The target was preprotein translocase subunit YajC from a Clostridia bacterium.

Target sequence: MYFTVVRPQQKMRKERQEMLDNLKVGDKIVTIGGIYGKITTLKEDVMQLEVAPNMVLKMQRAAVSFVEVDEKKEKQKEK

Starting minibinder sequence: SDEARARLRAIAEPIGSERFVAGFVSTVRQMLDGGASVSRIKAIVARHVERMYDEDDPDRETVLSYLLEAVDIVAEAR

A model of the two together, with the target as the first chain:
């Protein structure tokens, strides 16, 4: 039931492509299968995603569902 | 196996997304291939559900229960 309420908006294909094009190393993302991870390596079609301490998975770039934005955590690390 | 596939389909119906369950299963399979124990994978899954659902979300415990069952199914099918 949860995913029926939060289905992706399909009329903005450009927004999804922009999200995928704008991925960068260090981004915290959620995969299509609901797994949170941090991008450690990023190439044209594949990425490596740290999903737990010392657990890095190789996944397709297109497997990213959403980018998690946490401006407070990013500012803390930058400082 | 046919039994594992039928059980995973039964989980996909209440979650409402075959794509989500397929992606989850693929990720769990990768964790197992990398040598993670079932117990570690379940701990990771529990943490991720906590991030995805607020404490007061009525679906949180139900989704967690289904996903933990899916971990067992994938591990048994290996």
């Amino acid at each position: 039931m949860y995913f029926t309420v939060v289905r992706p908006q399909q009329k903005m294909r450009k927004e999804r492509q922009e999200m995928l094009d704008n991925l960068k190393v260090g981004d915290k993302i959620v995969t299509i299968g609901g797994i949170y991870g941090k991008i450690t390596t990023l190439k044209e079609d594949v990425m490596q995603l740290e999903v737990a301490p010392n657990m890095v998975l190789k996944m397709q770039r297109a497997a990213v569902s959403f980018v998690e934005v946490d401006e407070k955590k990013e500012k803390q690390k930058e400082k | 196996s046919d039994e594992a596939r039928a059980r995973l389909r039964a989980i996909a119906e209440p979650i409402g997304s075959e794509r989500f369950v397929a992606g989850f299963v693929s990720t769990v399979r990768q964790m197992l291939d990398g040598g993670a124990s079932v117990s570690r994978i379940k701990a990771i899954v529990a943490r991720h559900v906590e991030r995805m659902y607020d404490e007061d979300d009525p679906d949180r415990e139900t989704v967690l229960s289904y996903l933990l069952e899916a971990v067992d199914i994938v591990a048994e099918a290996r």

All structures and binding outcomes here were predictions drawn from a modeled interface, and none was measured.

The first mutant carried R51I, and its predicted affinity fell far below that of the starting design. Arg51, in helix 3 of the binder, had rested against target Tyr36 and shared a backbone hydrogen bond with it. With isoleucine there, the binder could not be placed reliably on the target. A short, branched side chain may have been unable to lie along the tyrosine ring as arginine did. The starting sequence remained the working design.

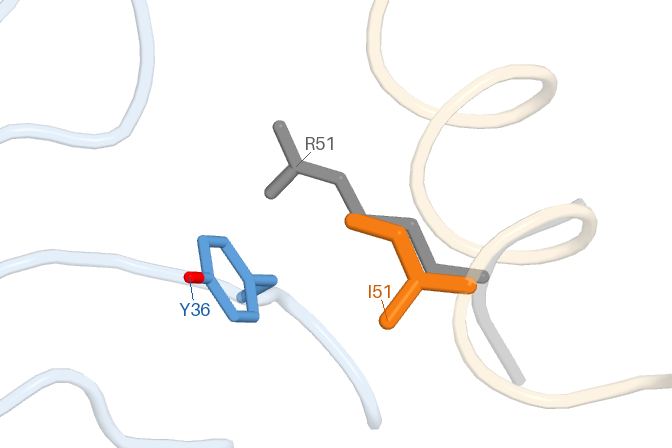
The R51I swap beside target Tyr36, with the old side chain in gray, the new one in orange and the target in blue. The close-ups each come from a single predicted structure, whose polar contacts are dashed; only those that persist from model to model count as bonds in the text.

Combining I44L, Y53R and D57E left predicted affinity about the same. In helix 3, Ile44 had touched target Ala52 and Met55, and leucine kept Met55 while trading Ala52 for Val51. Either aliphatic side chain seemed to suit this nonpolar patch. Binder positions 53, in a loop, and 57, in helix 4, had no lasting contact before or after, while binder Met52 lost its contact with target Gly34. The swaps were not kept.

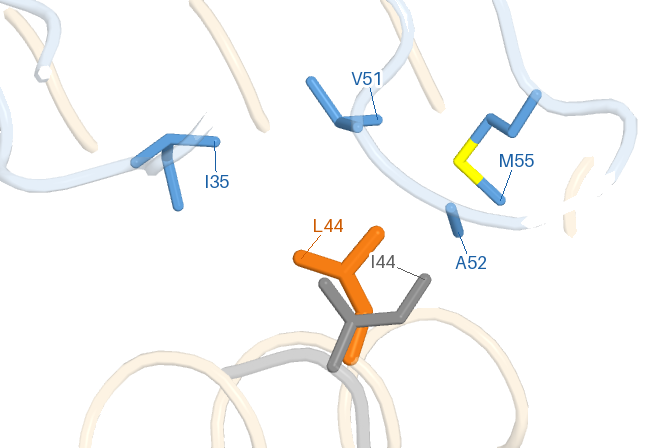
The I44L swap among target Ile35, Val51, Ala52 and Met55.

A mutant with P14F, M31G and M52I underperformed the working design by a wide margin in silico. Met31 in helix 2 had covered target Val51, Met55 and Leu57, Met52 in helix 3 had lain against target Gly34, and Pro14 in helix 1 had no regular partner. No dependable complex emerged, and the mutant was dropped. Stripping the side chain from position 31 was a plausible cause, although its effect could not be separated from the other swaps.

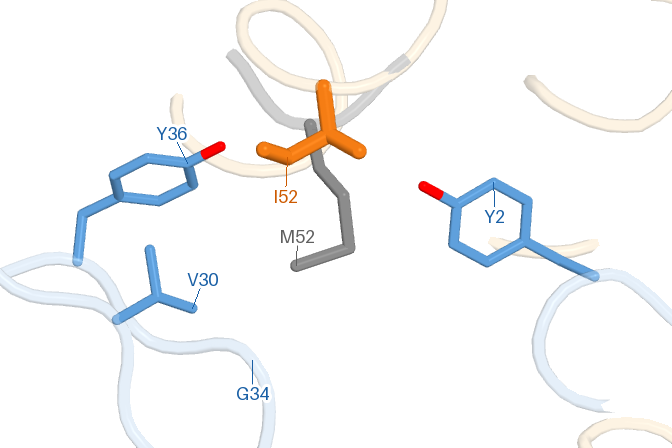
The M52I swap overlaid on the earlier binding position, with target Tyr2, Val30, Gly34 and Tyr36.

With I15L alone, predicted affinity was essentially unchanged. Ile15 in helix 1 had made no consistent contact with the target, and leucine only grazed target Val5. Exchanging similar nonpolar side chains at the fringe of the interface appeared to matter little, and the working design kept Ile15.

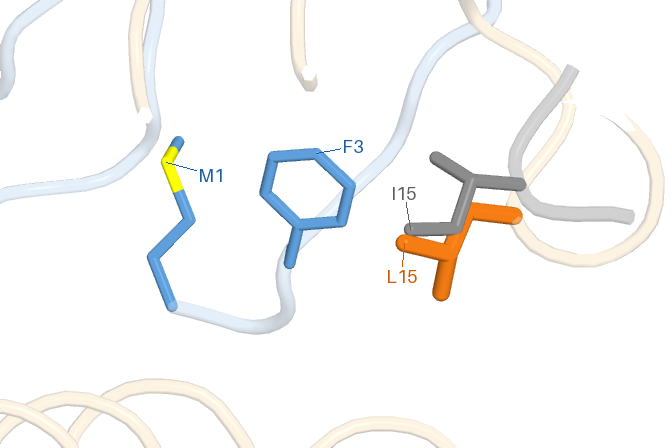
The I15L swap with target Met1 and Phe3.

The Q30L swap increased predicted affinity. Gln30 in helix 2 had leaned on target Leu57 and formed a hydrogen bond to the backbone of target Lys58. Leucine gave up that bond but stayed against Leu57. A nonpolar partner for the target's leucine was probably worth more than the hydrogen bond, since a polar amide has to shed water to enter an interface. Q30L entered the working design.

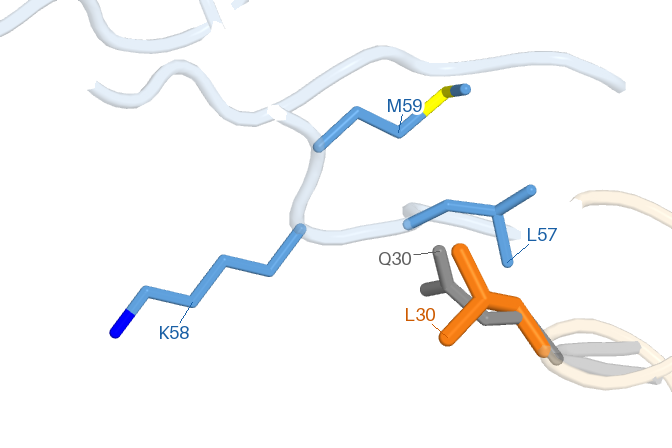
The Q30L swap beside target Leu57, Lys58 and Met59.

Next came R47E, which outperformed the new working design in silico. Neither arginine nor glutamate at this helix 3 position held a contact with the target, so the contacts did not explain the gain. Reversing the charge might have eased repulsion from nearby Arg51 on the same binder helix. The swap was carried forward with Q30L.

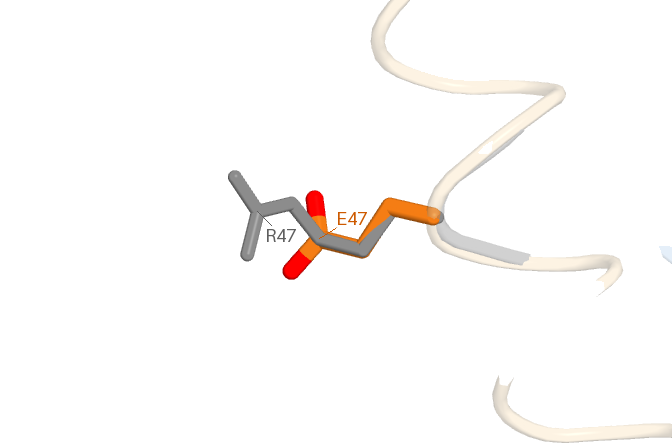
The R47E swap, with no target residue near enough to be drawn.

For F20G, predicted affinity decreased sharply. The ring of Phe20 in helix 2 had lain over target Gly33 and Gly34, and without it the model found no convincing binding arrangement. Glycines leave the backbone exposed as a flat surface that an aromatic ring can cover. The swap presumably removed that cover and may also have loosened the helix. Phe20 stayed.

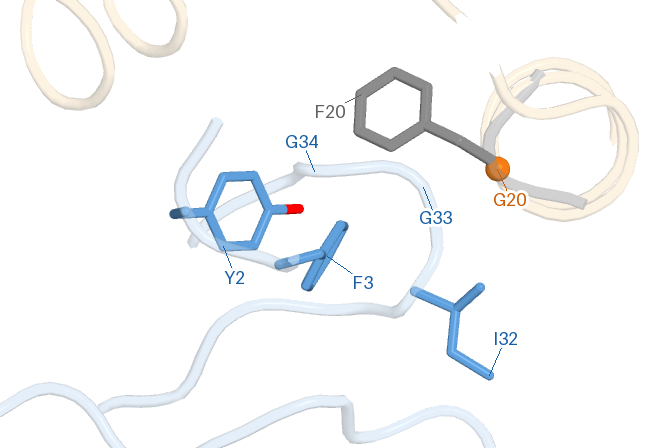
The F20G swap overlaid on the earlier binding position, with target Tyr2, Phe3, Ile32, Gly33 and Gly34.

The helix 3 swaps I44F, H48F and M52V together caused a large decrease in predicted affinity. Ile44 had met target Ala52 and Met55, and Met52 had met target Gly34 and Tyr36. His48 had sat against target Ile35 and Tyr36, with a hydrogen bond to the Tyr36 backbone that a phenylalanine side chain could not supply. The mutant's placement was too uncertain to read new contacts. Crowding, the missing bond or valine's shorter reach could each have contributed, and all were discarded.

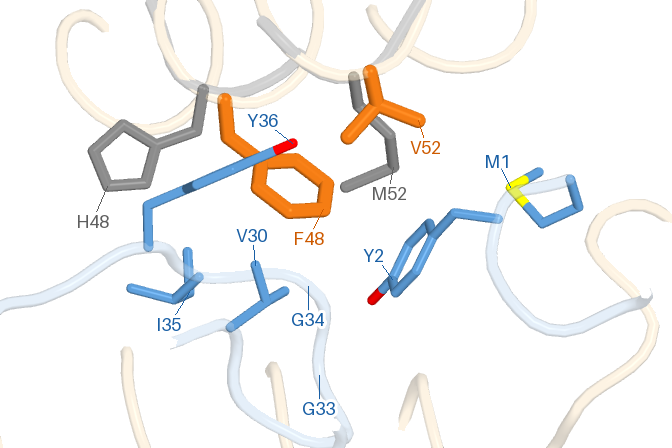
The H48F and M52V swaps overlaid on the earlier binding position, with target residues including Gly33, Gly34, Ile35 and Tyr36.

The mutant bearing F20M, R51E and Y53M underperformed heavily in silico and was set aside. In the working design, Phe20 covered target Gly33 and Gly34, and Arg51 lay against target Tyr36 and by now also formed a salt bridge with target Glu68. Binder Tyr53 had no stable partner. The mutant gave no trustworthy complex. Glutamate at 51 could have repelled Glu68, and methionine lacked the flat ring at 20, but neither effect was isolated.

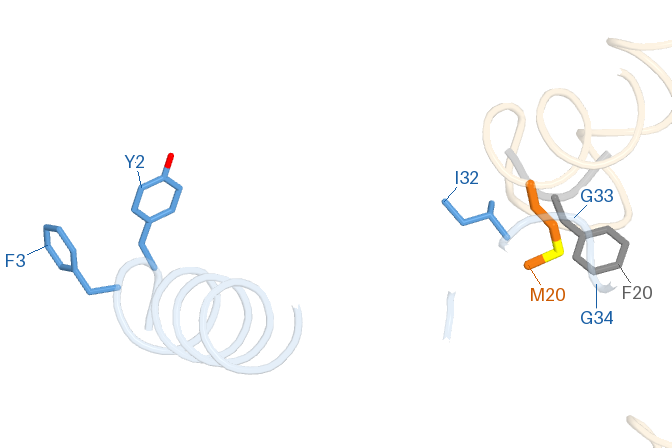
The F20M swap near target Tyr2, Phe3, Ile32, Gly33 and Gly34.

When R19I, L30M and R40Y were combined, predicted affinity decreased greatly. Arg19 in helix 2 had pressed against target Ile32 despite the like charge of target Arg16 nearby, whereas isoleucine hardly reached Ile32. Met30 still met target Leu57. In helix 3, Tyr40 kept the contact with target Met55 but lost arginine's hydrogen bond to the backbone of target Pro53. Binder Met31 gained a contact with target Ile35, and binder Ala36 with Met55, but these apparently did not make up for the losses. The working design stood.

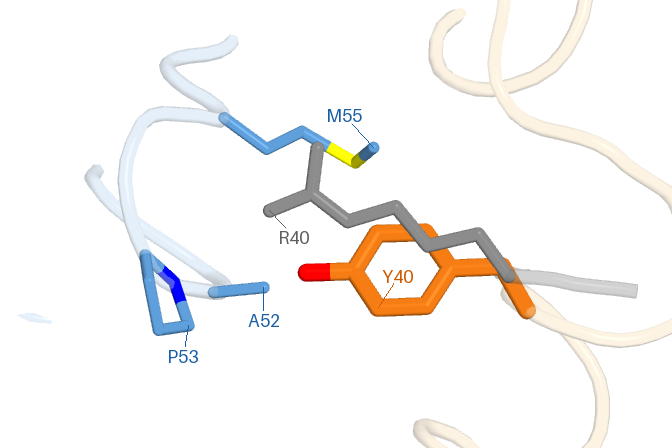
The R40Y swap beside target Ala52, Pro53 and Met55.

R19V, H48E and M52Y produced a mutant that fell far short of the working design in silico. The swaps altered the residues facing target Ile32, Gly34, Ile35 and Tyr36, and no credible binding position remained. Valine may have been too short at 19, glutamate costly to bury beside Ile35, or tyrosine too bulky at 52. None was retained.

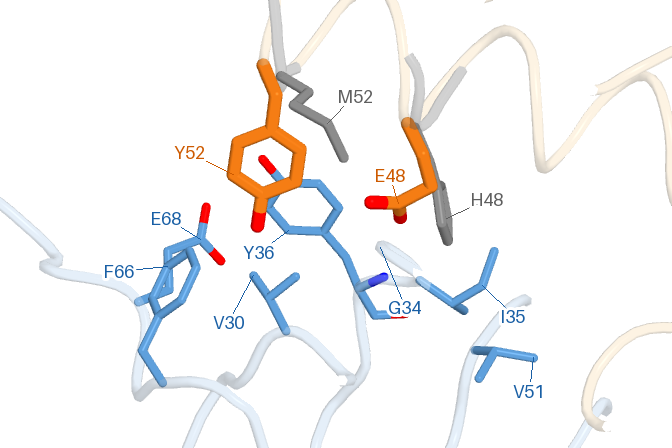
The H48E and M52Y swaps overlaid on the earlier binding position, with target residues including Gly34, Ile35, Tyr36 and Glu68.

With H48S, D57P and L68N, predicted affinity increased. Serine preserved what His48 had done, touching target Ile35 and Tyr36 and hydrogen bonding to the Tyr36 backbone, which suggested that a small polar side chain was enough there. Binder positions 57 and 68 in helix 4 had no lasting target contact in either form, while Ala36 in a binder loop came to rest on target Met55. The gain could not be assigned to any single swap, and all three joined the working design.

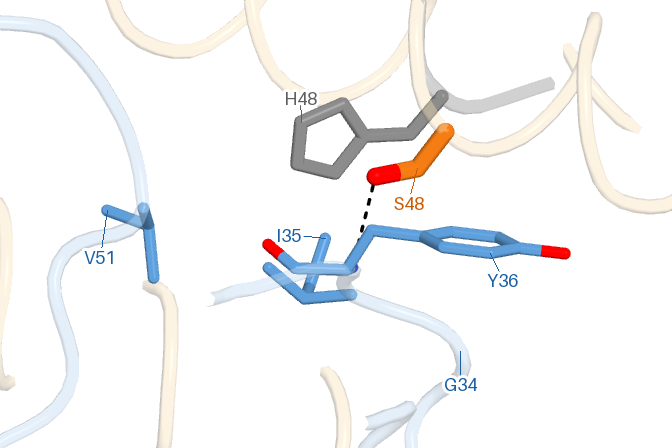
The H48S swap with target Gly34, Ile35, Tyr36 and Val51.

The D54G mutant performed on a par with the working design in silico. This binder loop position did not engage the target as aspartate or as glycine, so its charge and flexibility seemed of little consequence to the interface. Asp54 was left in place.

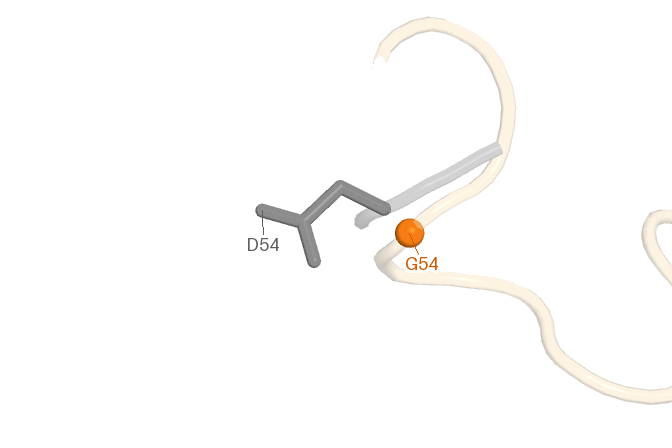
The D54G swap, with no target residue within drawing distance.

V45M brought a steep decrease in predicted affinity. Val45 in helix 3 had only brushed target Ile35, yet the methionine mutant could not be docked with any certainty. So light a contact did not account for the size of the loss. The longer side chain may have crowded the interface or disturbed the packing of the binder's own helices. Valine was kept.

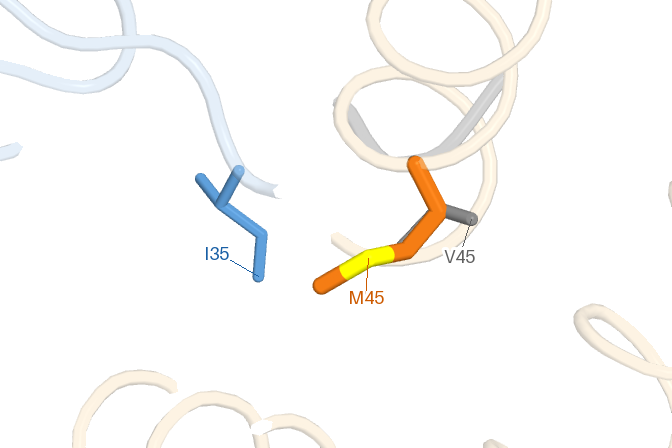
The V45M swap beside target Ile35.

A mutant combining A36L, R40L and M52F strongly underperformed in silico. Both new leucines touched target Met55, but the hydrogen bond from Arg40 to the target Pro53 backbone was gone. Phe52 met target Val30 and Phe66 in place of Gly34 and Tyr36, and the binder shifted. Binder Leu30 came off target Leu57, and binder Met31 and Ile44 came off Met55. The new aromatic contacts may have come at the expense of the fit elsewhere, and the swaps were rejected.

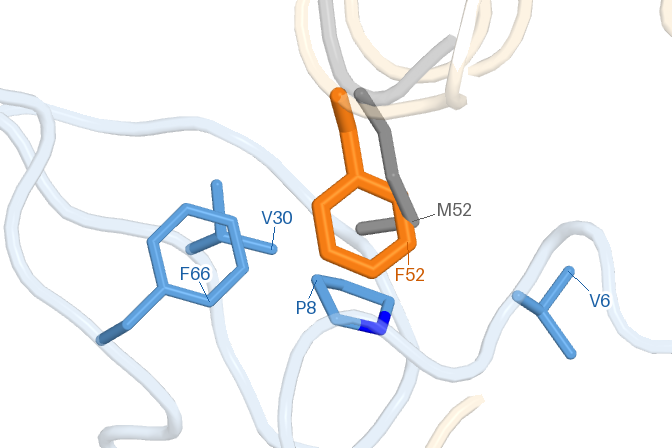
The M52F swap with target Val6, Pro8, Val30 and Phe66, the earlier binder overlaid on the mutant's binding position.

On its own, M31Q decreased predicted affinity by a large margin. Met31 had nestled against target Met55 and Leu57, and with glutamine the model no longer settled on a complex. Because the two side chains are similar in length, the result pointed to a need for nonpolar character at this spot. That reading also fitted the earlier mutant containing M31G. The working design retained Met31.

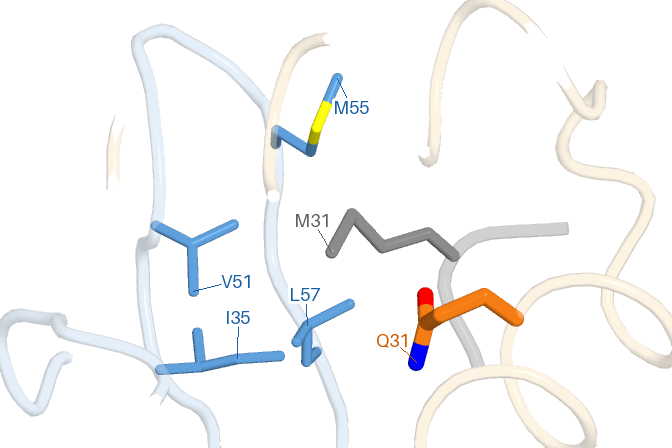
The M31Q swap among target Ile35, Val51, Met55 and Leu57.

Together, A12L, S17N and R40E underperformed the working design in silico. Binder positions 12, in helix 1, and 17, in a loop, had no persistent target contact before or after. Glu40 lost the hydrogen bond to the target Pro53 backbone and scarcely reached target Met55. Unlike arginine, glutamate cannot donate a hydrogen bond to a backbone carbonyl, which made R40E the likeliest cause, though it was not tested alone. Binder Ile44 picked up a contact with target Val51, but the mutant was not adopted.

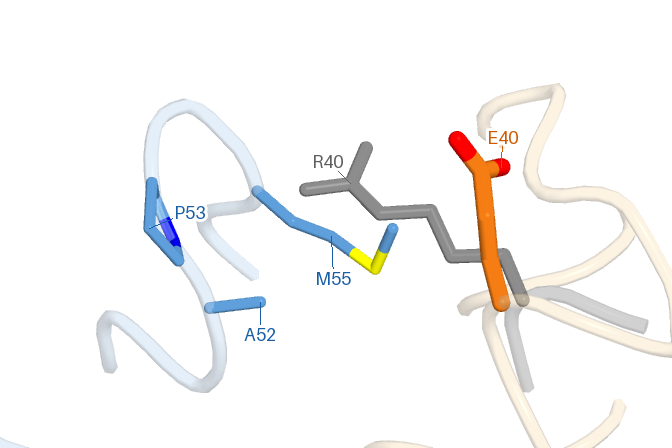
The R40E swap next to target Ala52, Pro53 and Met55.

The swaps P14G, G34E and T62R increased predicted affinity. Binder Gly34 in helix 2 had no regular contact, and glutamate there just skimmed target Val56 and Leu57. Positions 14 in helix 1 and 62 in helix 4 remained without steady partners. The contacts offered little explanation, and effects on the binder's helices or surface charge were also possible. All three swaps passed into the working design.

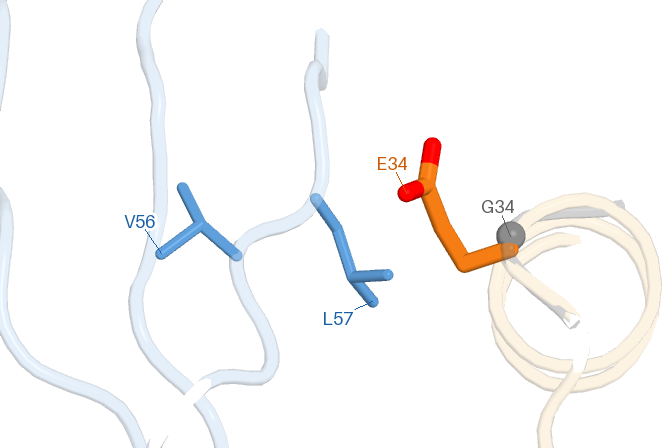
The binder's G34E swap beside target Val56 and Leu57.

For S65R, predicted affinity held roughly level. Neither serine nor arginine at this helix 4 position engaged the target, so the added charge probably had nothing to pair with across the interface. The swap was left out.

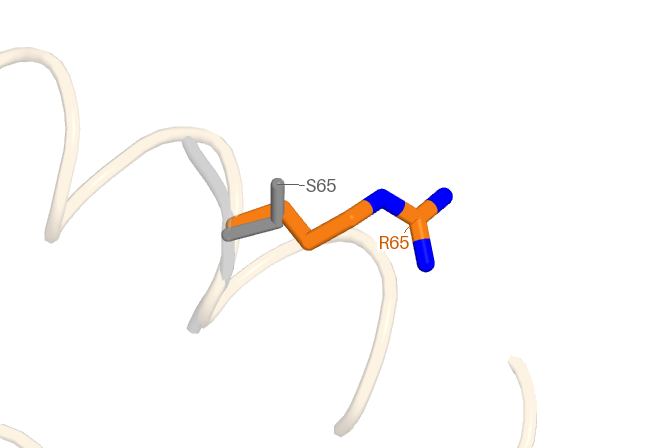
The S65R swap, with no target residue close enough to show.

The best design overall carried P14G, Q30L, G34E, R47E, H48S, D57P, T62R and L68N. It far outperformed the starting design in silico, and its interface was modeled with confidence.

Final sequence: SDEARARLRAIAEGIGSERFVAGFVSTVRLMLDEGASVSRIKAIVAESVERMYDEDPPDRERVLSYLNEAVDIVAEAR

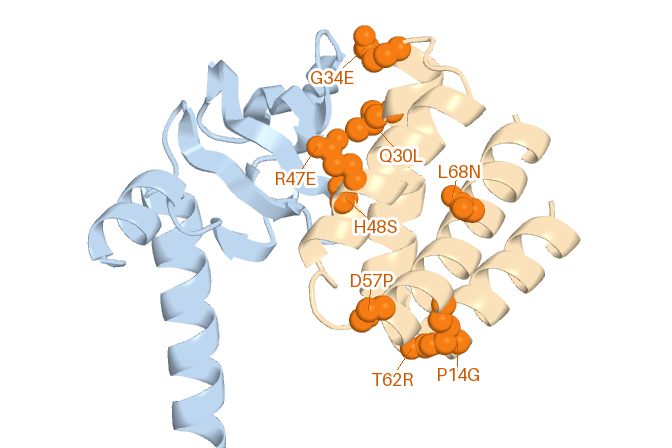
The whole final complex, with the target in pale blue, the binder in pale orange and side chains that differ from the start as orange spheres.

Overall, the predictions favored a binder that laid helices 2 and 3 across the target's largely nonpolar strands. On helix 2, they favored an aromatic ring at 20 over target Gly33 and Gly34, leucine at 30 against target Leu57 and Met59, and a nonpolar methionine at 31 against target Met55 and Leu57. The long Arg19 reached target Ile32. Binder Phe24 and Thr27 both met target Ile35, although neither was ever varied.

On helix 3, the favored pattern mixed close packing with polar anchors. Arg40 bonded to the target Pro53 backbone, serine or histidine at 48 bonded to the target Tyr36 backbone, and Arg51 lay along Tyr36 and paired with target Glu68. Around these sat isoleucine or leucine at 44, a compact valine at 45 and a flexible methionine at 52. Glutamate was preferred to arginine at 47, for reasons the contacts did not reveal.

The predictions argued against removing the ring at 20, making 31 polar, lengthening 45 or placing isoleucine at 51. Replacing Arg19, Arg40 or Met52, or putting phenylalanine or glutamate at 48, also accompanied lower predicted affinity, though these were only tried alongside other swaps.